# Designing a minibinder for an MPN domain-containing protein

The target, an MPN domain-containing protein from Erythrobacteraceae: MGSRSDDFAETLIGRFGSISGIINASPDALREALKQDPSVADAVIACRELIRISTLEELVSERVSPLNPAFRDYLIAELDNPAEERLQAIYLDRDDRFIRDERVSQGSRDSLSVRLRYLLHRALDLGAFGLIVAHNHPSGSATPSTMDRDATERLRQLTASLDIKLVDHCIVARGCVFSMAQNKLI

The starting binder: MNRRETLERLQKKFKKVMKEFGKFVKELAKIYKETGDKELLKKIKDFQEAFETIFKVFELEFERIKKQ

The two are predicted to dock like this:
């Protein structure tokens, strides 16, 4: 015999697979999953946003580093999504402190060259001296493809020509984060 | 950091939110006693339900990890 909260939890884990999936789900998807109890659905949305905000606040409180667990927590909270591929940019100042993050490729049909130009334009606009890019693999493998490696090298060369450091390119899948700069799971 | 460690760190953050909710509920209960606002009481109950739901999602996910 379960409580209402037991039933809701079973529904959410069944629909979204994990707490990371719930954190990454759209509000509309969460409302649909809990549609018979709309006010509870809204409260669940609010609660998971508090978790998301907590990961972001930890990230911004110090220098951003692949060695810091806060960075890994942030990437998983933002990108561990089995449904669709997303690209996240993180812009850093001269001291590797967080300036801004930005979702880049969600809903875009642009070529790689157009997206790289966008990243460079935004980095200059924000006065960034460092850039981290990250994306997820819905397939569940955090292993970089040849295309991932080629795109990273192109971005590194372009950013370097503008005195912007490409700090890392990270790949997120199934609760794992692969750092291309470290060439390993972090 | 593996999945278990990441899950533990997220749960710790959630538990901090739950603790602050308890303090918030005490303030809301005082307002309810002064106003009789039934919508406020309903919102308190909805948040309690949501927190318990998310707590149970964590428990289900931890149980999955133990079985591996």

All structures here are computed, and whether a mutation strengthens or weakens binding is a prediction that no experiment has checked.

## The binder's helices and N-terminus

Leu10, in the binder's first helix, only grazes target Ile19, Ile23, Ile51 and Thr55. What happens on mutating Leu10 to Trp?

Result: Predicted affinity rises sharply, and this candidate becomes the parent. Trp10 packs against the target's Ile19, Ser20, Ile23, Ile51, Ile76 and Ala77 and hydrogen-bonds to its Thr55. The large ring probably fills a hydrophobic pocket that leucine leaves partly empty.

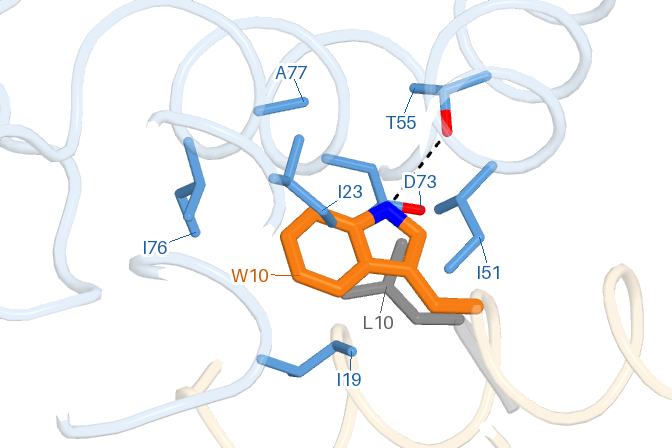
Leu10 to Trp, with the old side chain gray, the new one orange, and target residues including Ile23, Ile51, Thr55 and Ile76 blue. Only one of the repeated predictions is pictured each time, with dashes for its possible hydrogen bonds; only those that persist from model to model count as bonds in the text.

Binder Phe14 rests on target Cys47 and Ile51, Lys56 pairs with target Asp6, and Phe58 covers target Ile19 and Ile51. How do Phe14 to Asn, Lys56 to Arg and Phe58 to Leu fare together?

Result: A large predicted loss, so the parent stays. Arg56 keeps the salt bridge, but Asn14 hardly reaches target Ile51 and Leu58 leaves it. Stripping both rings from this nonpolar surface is the likely cost.

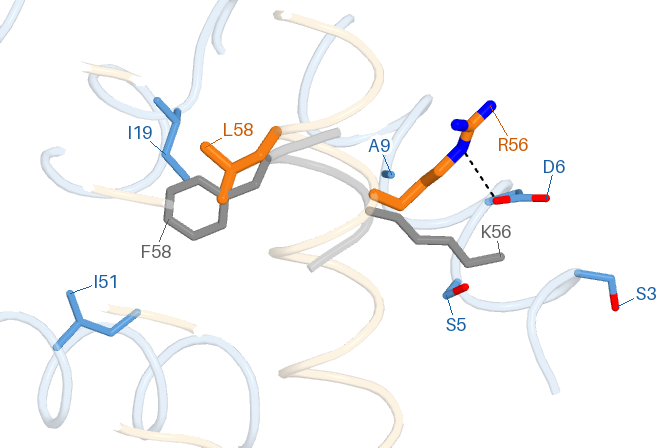
Lys56 to Arg and Phe58 to Leu, near target Asp6, Ile19 and Ile51.

In the binder's N-terminal loop, Asn2 brushes target Arg72. In the second helix, Thr53 packs on target Phe8 and Ala9, and Arg64 hydrogen-bonds to the backbone of target Gly17. What follows from Asn2 to Pro, Thr53 to Ile and Arg64 to Gln?

Result: The trio is expected to help and is carried forward. Ile53 adds target Ser5 to its contacts, while Pro2 and Gln64 make little contact. Isoleucine plausibly suits the surface around target Phe8 better than threonine, though no candidate isolates it.

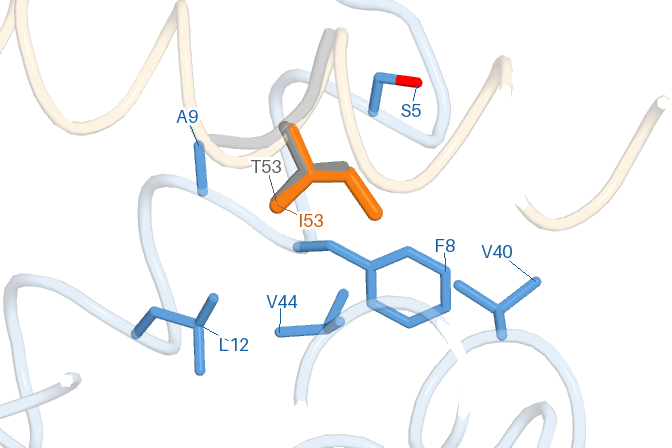
Thr53 to Ile, beside target Ser5, Phe8 and Ala9.

Binder Pro2 lies lightly against target Arg72, Phe14 packs on target Ile51, and Phe47 on target Ala43, Ala46 and Cys47. What about Pro2 to Trp, Phe14 to Met and Phe47 to Tyr?

Result: Predicted affinity falls, and the parent stands. Trp2 reaches target Ile19, Ile23 and Ile76 and hydrogen-bonds to target Asp80. Met14 keeps its partner, while Tyr47 loses target Cys47. The contacts do not clearly explain the drop.

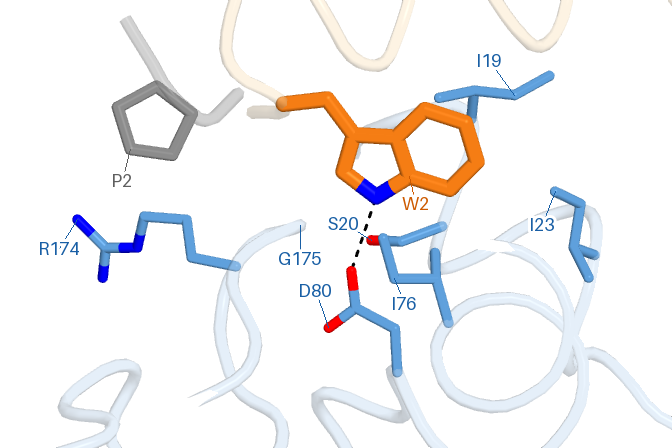
Pro2 to Trp near target Ile19, Ile23, Ile76 and Asp80, with the parent overlaid on the candidate's pose.

Binder Thr6 hydrogen-bonds to target Arg72 and Asp73, Glu52 does so to target Ser5, and Phe47 covers the patch around target Ala43. Do Thr6 to Ser, Phe47 to Ile and Glu52 to Lys help or hurt?

Result: They are expected to hurt and are dropped. All three new residues make only glancing contact, so lost hydrogen bonds and lost packing may both matter.

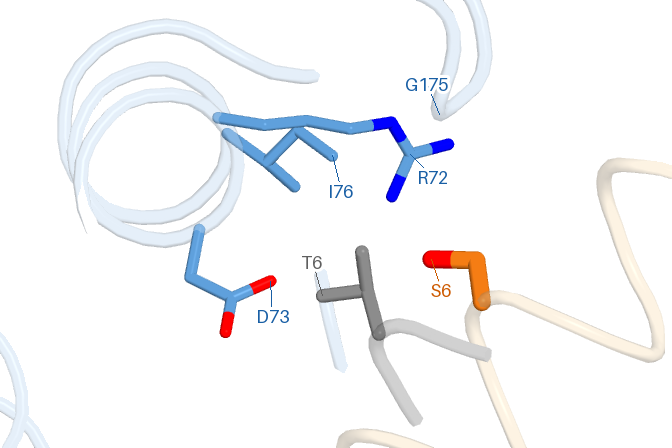
Thr6 to Ser, by target Arg72, Asp73 and Ile76.

Binder Val17 just reaches target Leu50, while Val57 packs on target Ala9, Leu12, Ile19 and Ile22. What comes of Val17 to Phe with Val57 to Ala?

Result: A predicted gain, making this the new parent. Phe17 lies on target Leu50 and Ser54, Ala57 meets target Ile13, and binder Ile53 and Ile54 now reach target Val44. The ring may add useful packing, or the smaller alanine may let the second helix settle closer.

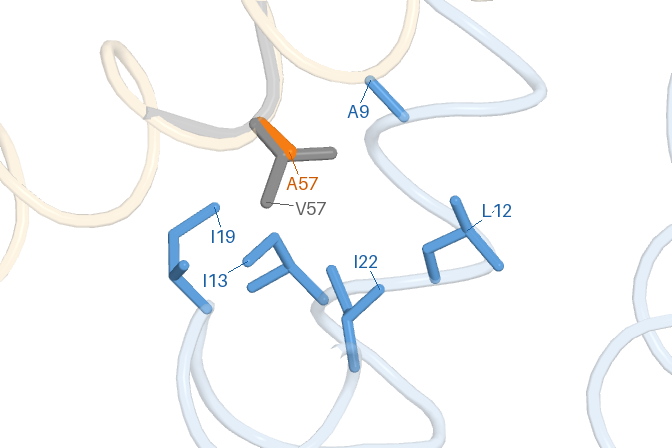
Val57 to Ala, among target Ala9, Leu12, Ile13, Ile19 and Ile22.

## Along the second helix

Binder Glu49 forms a salt bridge with target Arg4 but sits near the like-charged target Asp37. Ile54 packs on target Val44, Cys47 and Arg48, and Glu61 hydrogen-bonds to the backbone of target Ile19. What do Glu49 to Leu, Ile54 to Met and Glu61 to Asn do?

Result: Predicted affinity holds about level, and the parent is kept. Leu49 packs on target Ser5 and Val40, Met54 shifts to target Ile22, and Asn61 preserves the backbone bond. Losing both an attraction and a repulsion at position 49 may even out.

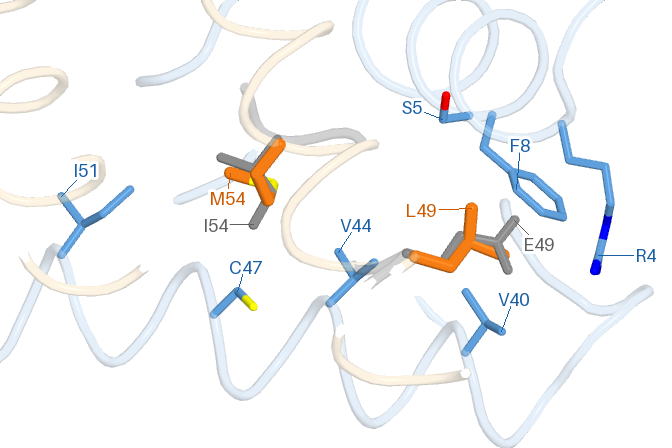
Ile54 to Met and Glu49 to Leu, near target Arg4, Val40, Val44 and Cys47.

In the first helix, binder Lys13 pairs with target Glu58. In the second, Phe47 covers target Ala43, Ala46 and Cys47, and Glu49 pairs with target Arg4. How about Lys13 to Glu, Phe47 to Leu and Glu49 to Gln?

Result: These are expected to reduce affinity and are not kept. Both salt bridges vanish, as does that between binder Arg9 and target Glu58, and Leu47 holds only target Ala43. An acid near the target's Glu58 and thinner packing are plausible causes.

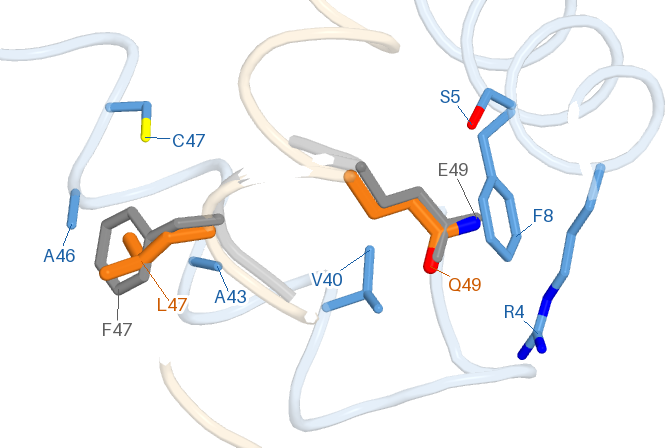
Glu49 to Gln and Phe47 to Leu, by target Arg4, Val40, Ala43 and Cys47.

Binder Glu52 hydrogen-bonds to target Ser5, and Glu61 to the backbone of target Ile19. What if Glu52 to Pro accompanies Glu61 to Asn?

Result: Predicted affinity falls steeply, leaving the parent in place. Pro52 scarcely meets target Ser5, while Asn61 keeps its bond and was tolerated earlier. Suspicion falls on proline, which lacks the backbone NH that a helix needs.

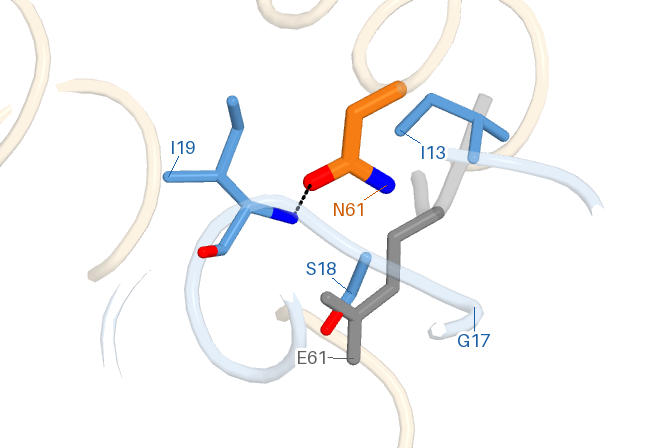
Glu61 to Asn, next to target Ser18 and Ile19.

Binder Lys43 has no lasting contact with the target, whereas Ile54 sits on target Val44, Cys47 and Arg48. Do Lys43 to Ala and Ile54 to Met matter?

Result: Little change is predicted, so the parent remains. Ala43 also stays clear of the target, and Met54 again moves to target Ile22. Position 54 seems to accept either hydrophobic side chain.

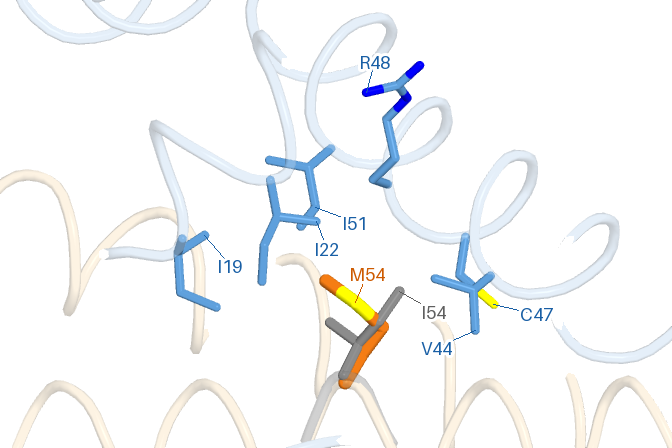
Ile54 to Met, amid target Ile22, Val44, Cys47 and Arg48.

Binder Glu5, in the first helix, pairs with target Arg72, and Glu49 with target Arg4. Ile53 packs on target Ser5, Phe8, Ala9 and Val44. Where do Glu5 to Ser, Glu49 to Trp and Ile53 to Gln lead?

Result: To a large predicted loss, and the candidate is discarded. Ser5 of the binder keeps a hydrogen bond to target Arg72, Trp49 packs on target Phe8 and Val40, and Gln53 bonds to the backbone of target Phe8 and Ala9. These apparently cannot replace the salt bridges and isoleucine's nonpolar packing.

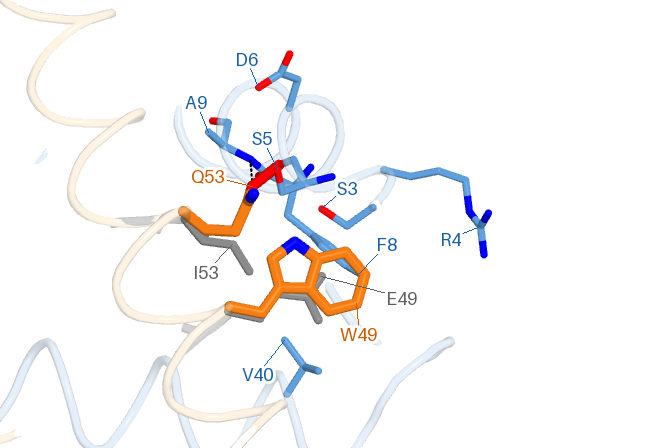
Ile53 to Gln and Glu49 to Trp, around target Arg4, Phe8, Ala9 and Val40.

Binder Ala50 nestles against target Ala43 and Val44, between Glu49 and Glu52, which engage target Arg4 and Ser5. What is the effect of Glu49 to Ser, Ala50 to Pro and Glu52 to Ala?

Result: The set is expected to hurt badly, so the parent stays. Pro50 adds target Cys47, but Ser49 and Ala52 make only faint contact, and binder Lys42 and Asp46 lose their hydrogen bonds to target Ser39. Proline may again be distorting the helix.

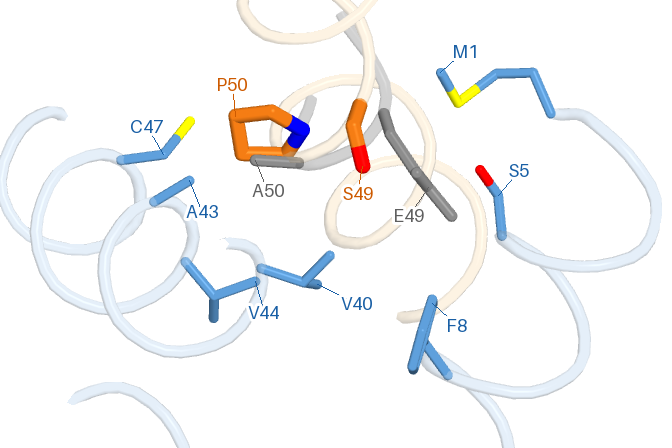
Ala50 to Pro and Glu49 to Ser, near target Val40, Ala43, Val44 and Cys47.

## The first helix's rings and the edge of the second

Binder Trp10 fills the pocket lined by target Ile23, Ile51 and Ile76 and bonds to target Thr55, while Phe17 lies on target Leu50 and Ser54. What happens with Trp10 to Phe and Phe17 to Gly?

Result: Predicted affinity is roughly unchanged, and the parent is retained. Phe10 occupies much the same pocket without the hydrogen bond, and Gly17 hardly reaches target Leu50. Aromatic bulk may be what counts at position 10, and the ring at 17 may be dispensable, although the mutations could offset each other.

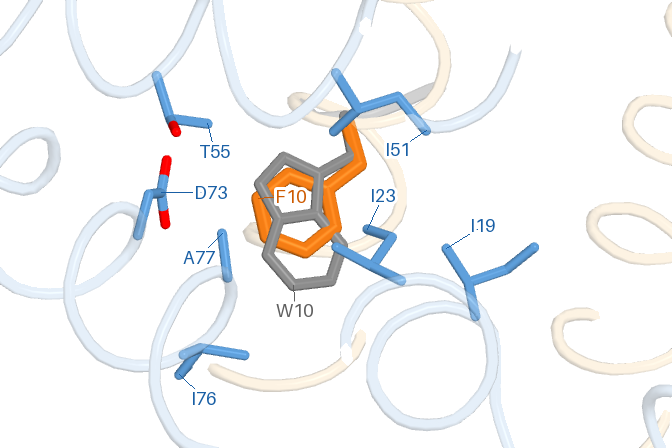
Trp10 to Phe, among target Ile23, Ile51, Thr55 and Ile76.

Binder Lys56 hydrogen-bonds to target Ser3 and forms a salt bridge with target Asp6. How does Lys56 to Tyr fare alone?

Result: A predicted loss, so lysine stays. Tyr56 still packs on target Ser5 and Asp6 but makes neither polar interaction, suggesting that this spot prefers a positive charge.

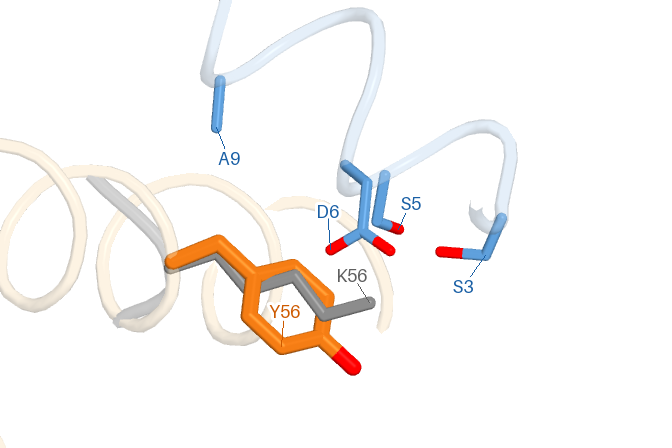
Lys56 to Tyr, beside target Ser3, Ser5 and Asp6.

Binder Phe17 packs on target Leu50 and Ser54. What does Phe17 to His do?

Result: It is expected to reduce affinity and is not adopted. His17 stays on target Leu50 and gains a hydrogen bond to target Ser54. Since glycine was tolerated in combination, the cost may lie in pressing a polar ring against leucine rather than in lost packing.

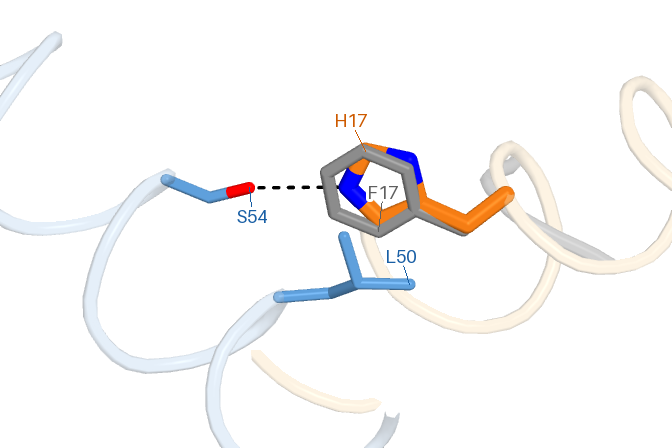
Phe17 to His, by target Leu50 and Ser54.

## The whole interface

The best design carries Asn2 to Pro, Leu10 to Trp, Val17 to Phe, Thr53 to Ile, Val57 to Ala and Arg64 to Gln. Its modelled interface is confident, and its predicted gain over the start is large.

Its sequence: MPRRETLERWQKKFKKFMKEFGKFVKELAKIYKETGDKELLKKIKDFQEAFEIIFKAFELEFEQIKKQ

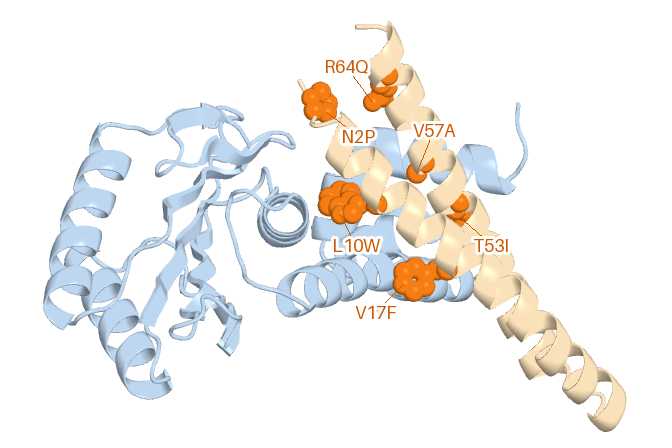
The final complex, with the target pale blue, the binder pale orange and side chains that differ from the start as orange spheres.

Above all, the predictions favor a large aromatic at binder position 10, in the pocket formed by target Ile23, Ile51 and Ile76. With less certainty, since these changed in combination, they favor phenylalanines at 14, 47 and 58, isoleucine at 53 and alanine at 57. Position 54 takes isoleucine or methionine.

Around this hydrophobic core, they favor binder Lys56 opposite target Asp6, and probably Lys13 opposite target Glu58 and Thr6 beside target Arg72 and Asp73. They disfavor histidine at 17, polar replacements in the core, and proline within the second helix.